The target is a thioesterase superfamily protein from Betaproteobacteria, with the sequence: MNTSQARIPTLRVRALPSSTNAYGQVQAGWLMGQIDMAGSMVAERLSKGPVTTVAVNAFQFAAPIQVGDTVSLYVDTLRVGQKSLTFKICVLAERLQGEEVLVTEVIVTFVAIDSNGKSRLLSKAD

The starting binder is an antibody Fv, with heavy and light variable domains: VH: EVQLVQSGAEVKKPGESLKISCKGSGYKFTSYWIAWVRQMPGKGLEWMGMIFPSNSVKRYSPSFQGQVTISADKSITTAYLQWSSLKASDTAMYYCARMSVRGDPESLYWGQGTLVTVSS VL: DIVMTQTPLSSPVTLGQPASISCRSSQSLLIGIGENGVSWLQQRPGQPPRLLIYKGSNRASGVPDRFSGSGAGTDFTLKISRVEAEDVGVYYCMQMLLTPWTFGGGTKVEIK

This is the structural model for those sequences.
Amino acid sequence: MNTSQARIPTLRVRALPSSTNAYGQVQAGWLMGQIDMAGSMVAERLSKGPVTTVAVNAFQFAAPIQVGDTVSLYVDTLRVGQKSLTFKICVLAERLQGEEVLVTEVIVTFVAIDSNGKSRLLSKAD
Amino acid sequence: EVQLVQSGAEVKKPGESLKISCKGSGYKFTSYWIAWVRQMPGKGLEWMGMIFPSNSVKRYSPSFQGQVTISADKSITTAYLQWSSLKASDTAMYYCARMSVRGDPESLYWGQGTLVTVSS
Amino acid sequence: DIVMTQTPLSSPVTLGQPASISCRSSQSLLIGIGENGVSWLQQRPGQPPRLLIYKGSNRASGVPDRFSGSGAGTDFTLKISRVEAEDVGVYYCMQMLLTPWTFGGGTKVEIK
């Protein structure tokens, strides 16, 4: 009996036709939005408050996303600074036929902010 | 049952080429990293690199970049580690290991090892 | 590269007594609330490594409950509550959070 628990992705979403550009290609901007959402969800939990994205290392696609793919985003913490959080976000796409491909691995940095939008220490959530 | 079965022990001379294999079974081969790890006699473990077989995404340790080639043939669920010219210092036990990008607790499985001996 | 420093180098232990192995990383391995990106491996004589503990404190399938992992940040511990003869071997801490994967130098556990 397999009693192990598979890791649950931070975000799982299907790529739909509404996610495509005029040529039927799933937009990189759509994926960037998913990455930002997945990363910010984890960053908000860790910082116990609002965050803002301050850096995204360049996207490099190892494979395109296709309409109908189930896209899963896995967020791993790389660094917890005094005010910042850096993550590695792994993006997998499961094709309609069941094949999984590695779409990208991206490094994203968030900074915790206060109610005025200024950076704050992670220890001073408000 | 997840299995990683490696090719048999090799005895080689310096300068010869070698390609050792790691065949995965009992899981979806294309959905997991296959890593190669070296263990020199009496020493610890060293990560050499890994491959994601679905679309052949590769990562190499800087210490091994350009020294070996990692590849996979997903049609026979087999990963490979390859030298174009062996050195005596390549004498070691070589393990393959499987690891999920998904963080599956069962993801880290090891092959039985392939002993490579390089001597005149 | 993340350096993993493991102590002691050798841990001779009386059968039935506890053993404790320490691992220190050169940077934080915190990956979430209560989770750390450290794994522990067991290598019995003549055998490949075997996963014991992942994410700092989770036992892999089939690992006896006498094995436990603890620690946070940069300091981690593997404990064997009562050493049995089958526990003889070399134990490694490791991280797979960043490439290259890196391992501690190993701790040989043996029965005195």
């Amino acid at each position: 009996m397999n009693t192990s628990q598979a890791r649950i992705p931070t975000l799982r979403v299907r790529a739909l036709p509404s996610s495509t550009n005029a040529y039927g290609q799933v937009q990189a901007g759509w994926l960037m939005g998913q990455i930002d959402m997945a990363g910010s969800m984890v960053a908000e939990r860790l910082s116990k408050g609002p965050v803002t994205t301050v850096a995204v290392n360049a996207f490099q696609f190892a494979a395109p996303i296709q309409v109908g793919d189930t896209v899963s985003l896995y967020v791993d913490t790389l660094r917890v600074g005094q005010k910042s959080l850096t993550f590695k976000i792994c993006v997998l796409a499961e094709r309609l036929q069941g094949e999984e491909v590695l779409v990208t691995e991206v490094i994203v940095t968030f900074v915790a902010i206060d109610s005025n939008g200024k950076s704050r220490l992670l220890s001073k959530a408000d | 049952e997840v299995q990683l079965v490696q090719s048999g022990a090799e005895v080689k001379k310096p300068g010869e080429s070698l390609k050792i294999s790691c065949k995965g079974s009992g899981y979806k081969f294309t959905s997991y990293w296959i890593a190669w790890v070296r263990q020199m006699p009496g020493k610890g473990l060293e990560w050499m690199g890994m491959i994601f077989p679905s679309n052949s995404v590769k990562r190499y340790s800087p210490s091994f970049q350009g020294q070996v080639t990692i590849s996979a043939d997903k049609s026979i669920t087999t990963a490979y580690l390859q030298w174009s010219s062996l050195k005596a210092s390549d004498t070691a036990m070589y393990y393959c290991a499987r690891m999920s990008v998904r963080g599956d607790p069962e993801s880290l499985y090891w092959g039985q090892g392939t002993l490579v001996t390089v001597s005149s | 590269d993340i350096v993993m420093t493991q102590t002691p180098l050798s841990s001779p232990v009386t059968l039935g007594q506890p053993a404790s192995i320490s691992c220190r990383s050169s940077q934080s391995l915190l990956i979430g609330i209560g989770e750390n990106g450290v794994s522990w491996l067991q290598q019995r004589p003549g055998q490949p490594p075997r996963l014991l503990i992942y994410k700092g404190s989770n036992r892999a399938s089939g690992v006896p409950d006498r094995f436990s992992g603890s620690g946070a940040g940069t300091d981690f511990t593997l404990k064997i509550s009562r050493v049995e003869a089958e526990d003889v071997g070399v134990y490694y801490c490791m991280q797979m959070l960043l490439t290259p994967w890196t391992f501690g130098g190993g701790t040989k556990v043996e029965i005195k």

No binder described here has been made or assayed, so all structures and binding effects are predictions. Residues are numbered sequentially along each chain rather than by an antibody scheme.

The site lies mainly on the target's β-strands. Heavy-chain W33, F52 and V57 gather around target L102, while heavy-chain R59, K74 and R102 form salt bridges with target E105, E99 and E100, respectively. Light-chain L97 and L98 rest against target L78. Each mutant is built on, and compared with, the best design so far, called the parent.

## Mutant 1

Heavy-chain S54→G alters a serine that hydrogen-bonds to target E99 and the E100 backbone, and heavy-chain D104→N neutralizes a residue grazing target S4 and R7. Predicted binding deteriorates versus the parent. No reliable pose emerges, though losing the serine hydroxyl is a plausible cost.

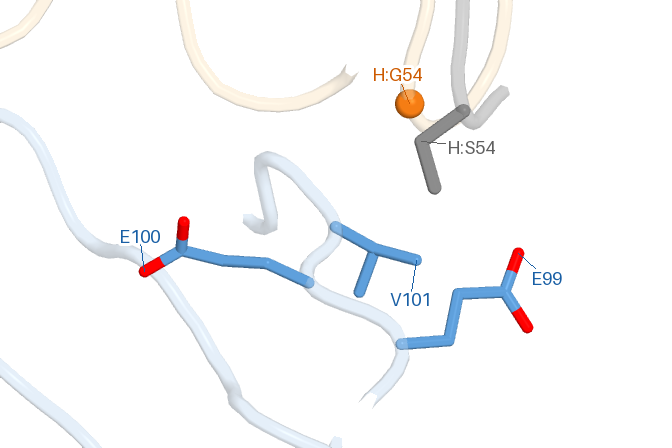
Heavy-chain S54→G beside target E99, E100 and V101, with the old side chain gray, the new one orange and target residues blue. Dashes in these pictures mark polar contacts in a single prediction; only those that persist from model to model count as bonds in the text.

## Mutant 2

Heavy-chain K28→Y, W33→R and R102→E accompany light-chain G32→N. K28 bonds to the target G98 backbone, W33 contacts target L102, R102 meets target Y74, L92 and E100, and G32 skims target L46 and T77. In terms of modelled binding, the set is a step backward. The geometry is uncertain, but reversing the charge that faces target E100 may turn attraction into repulsion.

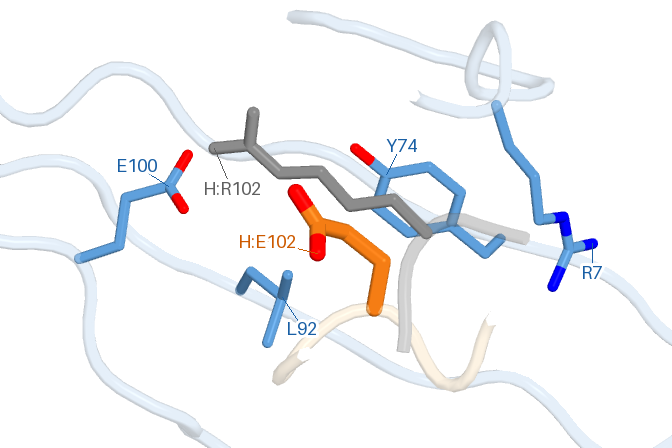
Heavy-chain R102→E with target R7, Y74, L92 and E100.

## Mutant 3

Heavy-chain S54→Y, V101→S and G103→D affect the bonds to target E99 and E100, packing against target C90 and L92, and a marginal contact with target R7. Light-chain L98→R replaces a partner of target L78. With these in place, the binder is predicted to underperform the parent badly. It cannot be placed with confidence; making two hydrophobic contacts polar may contribute.

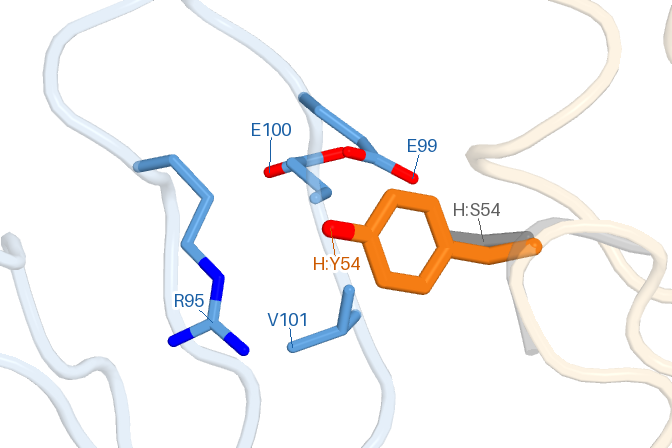
Heavy-chain S54→Y, overlaid on the parent's pose, with target R95, E99, E100 and V101.

## Mutant 4

The heavy chain receives S31→K, F52→D, V101→L and R102→I. S31 and R102 both engage target E100, F52 lies against target V101 and L102, and heavy-chain V101 touches target C90 and L92. The mutant shows much poorer computed binding. Without a trustworthy pose, one can only suspect the loss of two partners for target E100 and a carboxylate beside a hydrophobic patch.

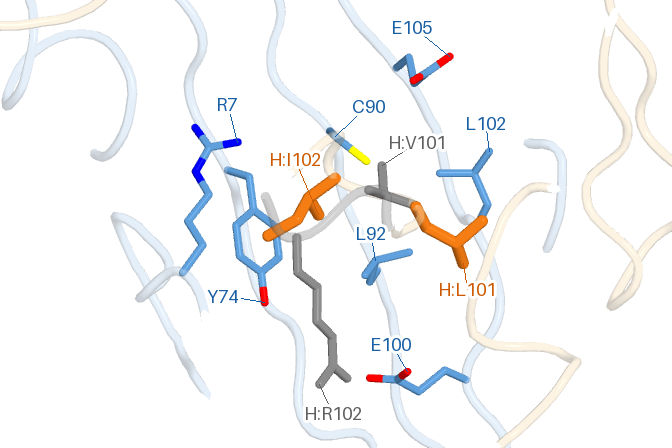
Heavy-chain R102→I and V101→L, overlaid on the parent's pose, with target residues including Y74, C90, L92 and E100.

## Mutant 5

Heavy-chain S54→K changes the serine bonded to target E99 and E100, and light-chain L98→E changes a leucine on target L78. Judged against the parent, the predicted hold is far looser, and the arrangement is unresolved. Lysine might complement the glutamates but be too long for this position, while glutamate is a poor partner for leucine.

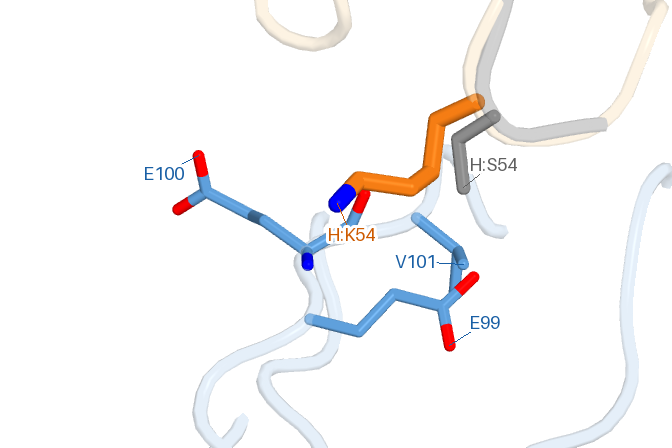
Heavy-chain S54→K with target E99, E100 and V101.

## Mutant 6

Heavy-chain W33→P removes an indole from target L102, and light-chain G32→I adds bulk where glycine brushes target L46 and T77. Grafting the pair onto the parent greatly loosens its modelled grip. No dependable structure results, but both substitutions restrict the backbone and could distort their loops.

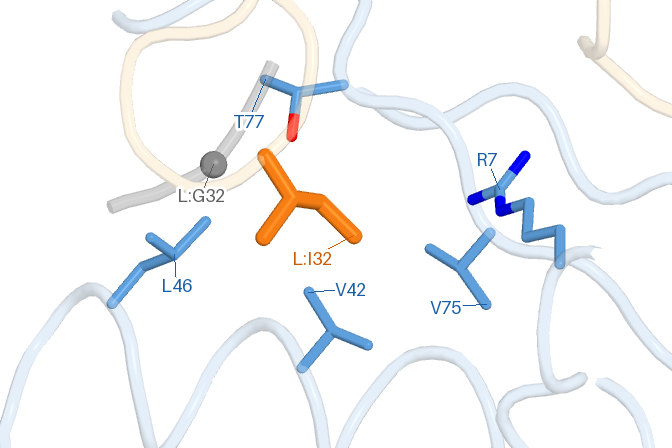
Light-chain G32→I with target R7, V42, L46, V75 and T77.

## Mutant 7

Heavy-chain N55→S shortens a residue bonded to the target L102 backbone, and heavy-chain D104→R reverses a charge at the fringe of target S4 and R7. Predicted binding deteriorates sharply. The pose is uncertain; serine may fall short of the backbone, and arginine may repel target R7.

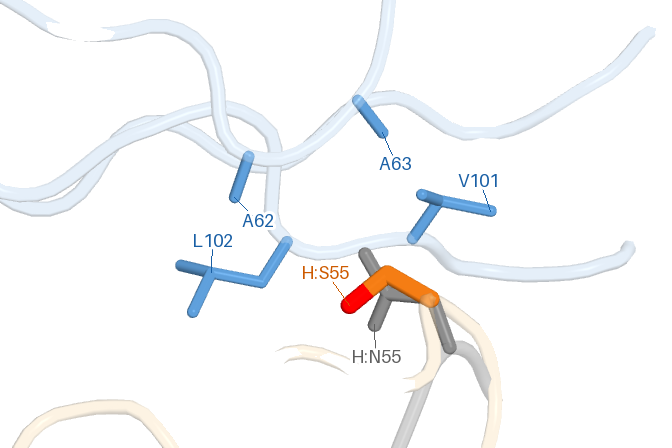
Heavy-chain N55→S with target A62, A63, V101 and L102.

## Mutant 8

Heavy-chain M99→K and light-chain L29→V change two residues with no persistent target contact. In terms of computed binding, the pair is a large improvement, and this mutant replaces the starting design as parent.

Neither new residue engages the target steadily. Nearby, however, light-chain L30 now lies against target T77, and the light-chain G32 backbone hydrogen-bonds to target D76 and the T77 backbone. Heavy-chain E106 loses contact with target S4. The gain appears indirect, perhaps through a resettling of CDR-L1, and cannot be assigned to either substitution alone.

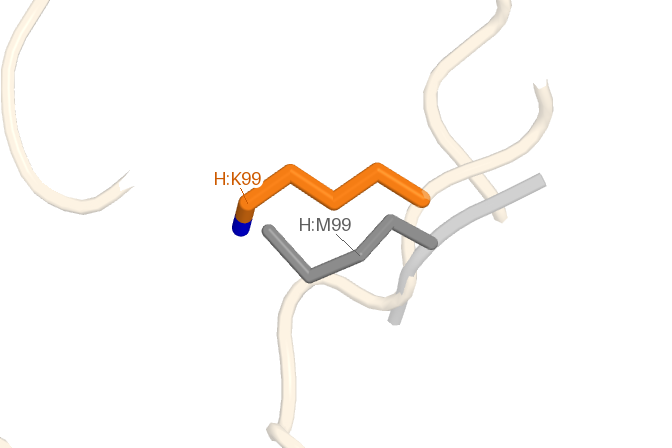
Heavy-chain M99→K, with no target residue near enough to draw.

## Mutant 9

Light-chain I31→E alters a residue glancing off target R7, D76 and T77, and light-chain G37→L alters one without steady contact. With both in place, the binder is predicted to roughly match the parent, which is retained. E31 forms a salt bridge with target R7 but also approaches the acidic D76, which L37 grazes. Light-chain G32 loses its bonds to target D76 and T77, so gains and costs may cancel.

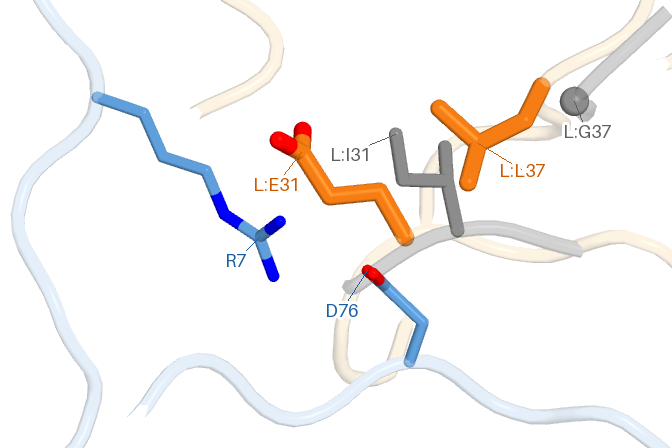
Light-chain I31→E and G37→L with target R7 and D76.

## Mutant 10

Heavy-chain T30→L and F52→L join light-chain I33→E and S61→F. T30 scarcely reaches target E100, F52 covers target V101 and L102, I33 contacts target V42, and S61 has no stable partner. The mutant shows better predicted binding and becomes the parent.

Light-chain E33 keeps the V42 contact and adds a salt bridge with target R45, while light-chain F61 settles against target M1 and T3. Heavy-chain L52 retains only target L102, and L30 stays peripheral. Elsewhere in the heavy chain, R102 gains a backbone bond to target R7, K28 and S54 lose bonds to target G98 and E99, and K99 and R102 approach like charges at target K88 and R12. The new light-chain contacts plausibly outweigh these costs, although no substitution is isolated.

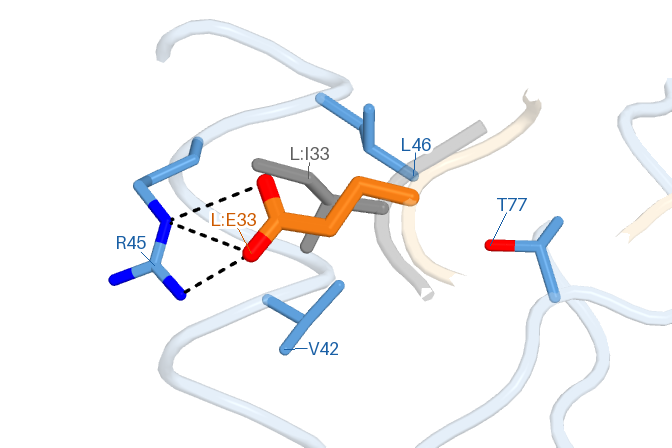
Light-chain I33→E with target V42, R45, L46 and T77.

## Mutant 11

Heavy-chain W33→I and R98→S change residues that contact target L102 and graze target N2. Light-chain E33→Q and L97→Y change the partner of target R45 and a residue whose backbone bonds to target K88. Judged against the parent, the modelled hold is much looser. No convincing pose is found, but the missing indole and neutralized glutamate are reasonable suspects.

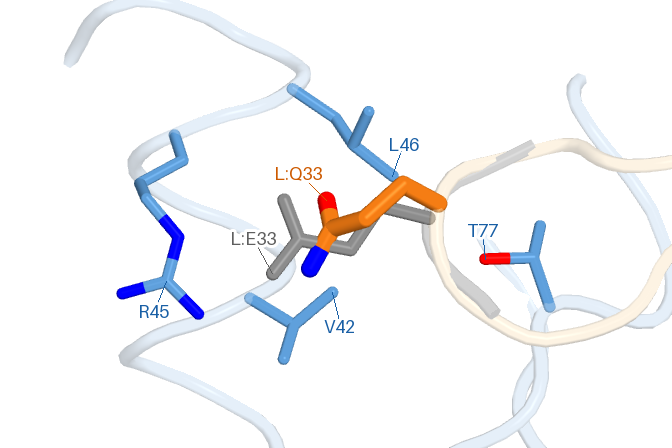
Light-chain E33→Q with target V42, R45, L46 and T77.

## Mutant 12

Heavy-chain L30→T restores threonine at the margin of target E100, and light-chain G37→L replaces a glycine with no lasting contact. Grafting these onto the parent loosens its predicted grip considerably. Neither position changes its contacts. Heavy-chain K28 regains target G98 and light-chain I31 meets target R7, while light-chain G34 loses its backbone bond to target T77. These shifts do not explain so large a decline.

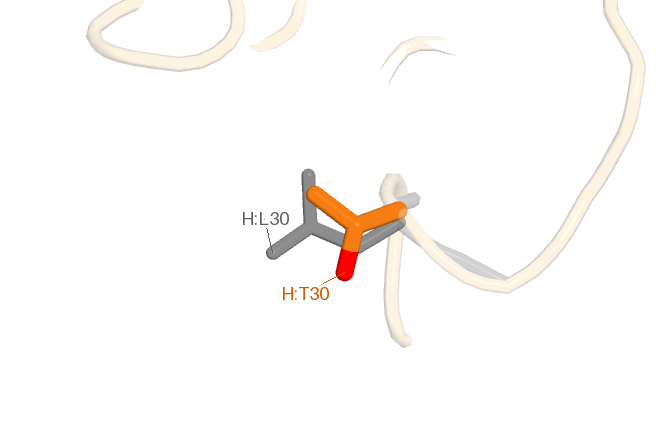
Heavy-chain L30→T, with no target residue within drawing range.

## Mutant 13

Heavy-chain N55→L, R59→Y and R102→Q replace polar partners of the target L102 backbone, E105 and E100. Light-chain G32→Y replaces the glycine bonded to target D76 and T77. Computed binding deteriorates severely.

The antibody adopts a different pose. Heavy-chain L55 meets target Y74, Y59 meets target L92 and L102, and Q102 meets target D76, while light-chain Y32 lies on target R79 and T109. Removing several polar anchors probably leaves too little to specify the original orientation.

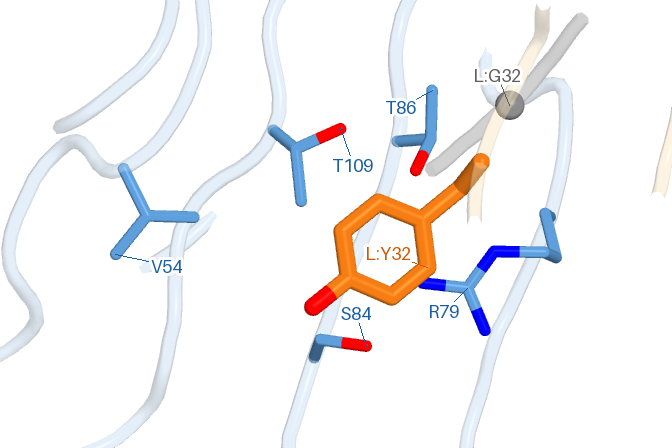
Light-chain G32→Y, with the parent overlaid on the new pose, near target V54, R79, S84, T86 and T109.

## Mutant 14

Heavy-chain N55→Q and G103→A alter a partner of target V101 and L102 and a glycine skimming target R7. Light-chain F61→M and L97→T alter the partners of target M1 and T3, and of target K88. In terms of expected binding, this is a step backward.

Q55 and T97 preserve their hydrogen bonds and A103 stays marginal, but M61 makes no steady contact. Heavy-chain S54, V57 and E106 also release target E100, L102 and S4. The decline may reflect both the missing aromatic ring and a displaced CDR-H2.

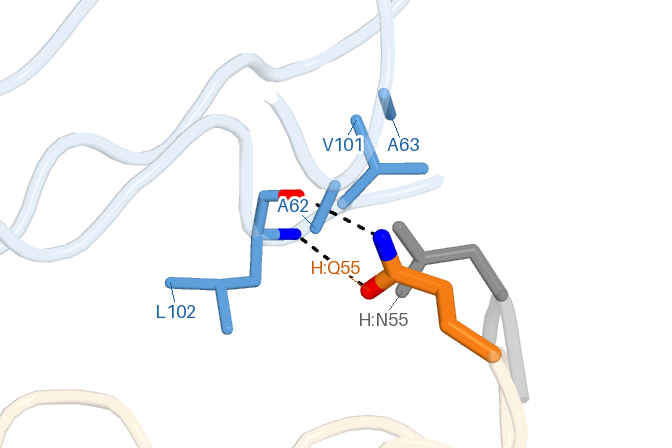
Heavy-chain N55→Q with target A62, A63, V101 and L102.

## Mutant 15

Heavy-chain E106→T and S107→N change residues beside target S4. Light-chain L30→H changes a contact with target T77, and E33→W changes the partner of target V42 and R45. With these in place, the binder is predicted to fall far short of the parent.

Light-chain H30 gains a backbone bond to target T77 as the G32 backbone pairing shifts to target V75. The tryptophan touches target V42 and R45 but cannot form a salt bridge. Heavy-chain T106 and N107 disengage, and D104 releases target R7. The added packing apparently cannot repay these losses.

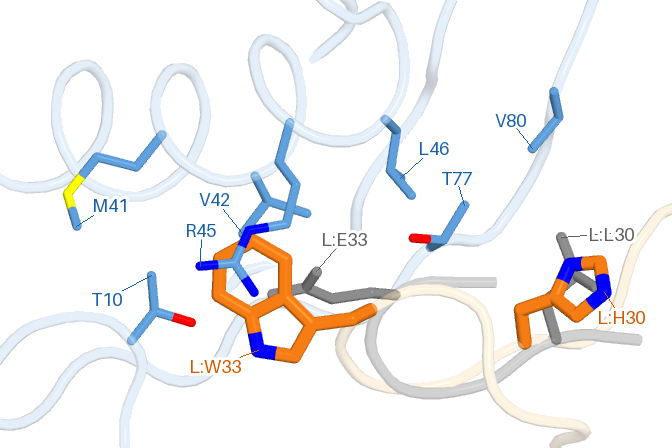
Light-chain E33→W and L30→H with target residues including V42, R45, L46 and T77.

## Mutant 16

Heavy-chain S31→H and S54→E replace two serines bonded to target E100. Light-chain E33→Y and F61→N replace the contacts with target V42 and R45, and with target M1 and T3. The mutant shows far poorer modelled binding and has no reliable pose. A glutamate facing target E99 and E100 may be repelled, compounding the loss of the R45 charge pair.

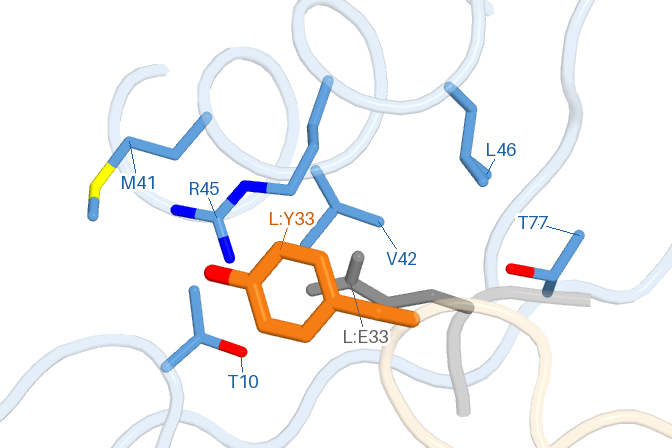
Light-chain E33→Y with target residues including V42, R45 and L46.

## Mutant 17

Heavy-chain N55→F, R59→K and R98→T alter residues that bond to the target L102 backbone, pair with target E105 and graze target N2. Light-chain E33→I reverts the partner of target R45. Judged against the parent, the predicted hold is far looser.

Heavy-chain K59 keeps its salt bridge, but F55 rests on target A63 and V101 without the hydrogen bond, and neighboring S54 and V57 lose their contacts. Light-chain I33 only brushes the target, and G34 releases target T77. Exchanging polar anchors for hydrophobic groups is a likely cause.

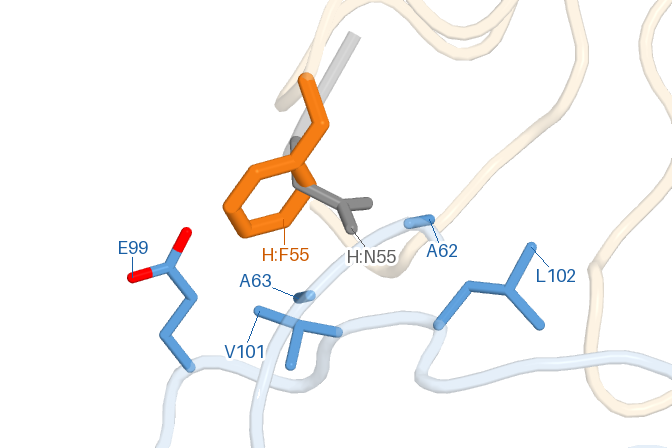
Heavy-chain N55→F with target A62, A63, E99, V101 and L102.

## The resulting design

The best design overall is mutant 10, which is predicted to bind far better than the start. It carries heavy-chain T30→L, F52→L and M99→K, with light-chain L29→V, I33→E and S61→F.

Its sequence is: VH: EVQLVQSGAEVKKPGESLKISCKGSGYKFLSYWIAWVRQMPGKGLEWMGMILPSNSVKRYSPSFQGQVTISADKSITTAYLQWSSLKASDTAMYYCARKSVRGDPESLYWGQGTLVTVSS VL: DIVMTQTPLSSPVTLGQPASISCRSSQSVLIGEGENGVSWLQQRPGQPPRLLIYKGSNRAFGVPDRFSGSGAGTDFTLKISRVEAEDVGVYYCMQMLLTPWTFGGGTKVEIK

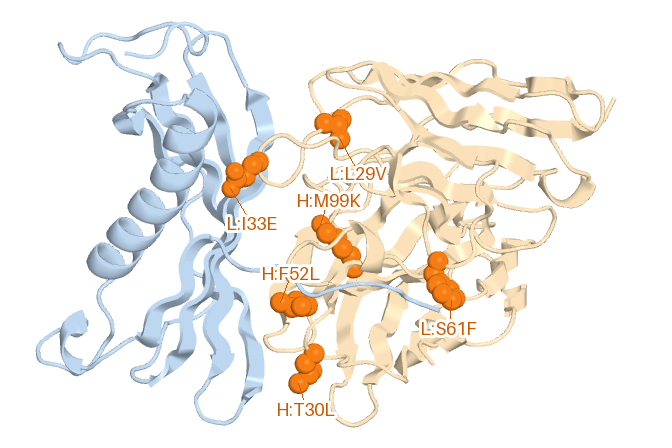
The final complex, with the target pale blue, the binder pale orange and side chains that differ from the start as orange spheres.

Because every mutant combines substitutions, preferences at single positions remain inferences. In the heavy chain, the predictions favor hydrophobic W33, L52 and V57 around target L102, and V101 on target L92. Small polar S31, S54 and N55 supply hydrogen bonds along the target strand from E100 to L102, and basic R59 and R102 complement target E105 and E100.

In the light chain, they favor an acidic residue at 33 for target R45, an aromatic at 61 for target M1 and T3, and a hydrophobic residue at 98 for target L78. Glycines at 32 and 34 appear to let CDR-L1 bond to target D76 and T77, an approach that the pairing of light-chain V29 with heavy-chain K99 may support indirectly.

The predictions disfavor charges in the hydrophobic patches, acidic groups facing target E99 and E100, and larger residues at heavy-chain 54 or light-chain 32. Above all, they disfavor trading a salt bridge or backbone hydrogen bond for packing alone.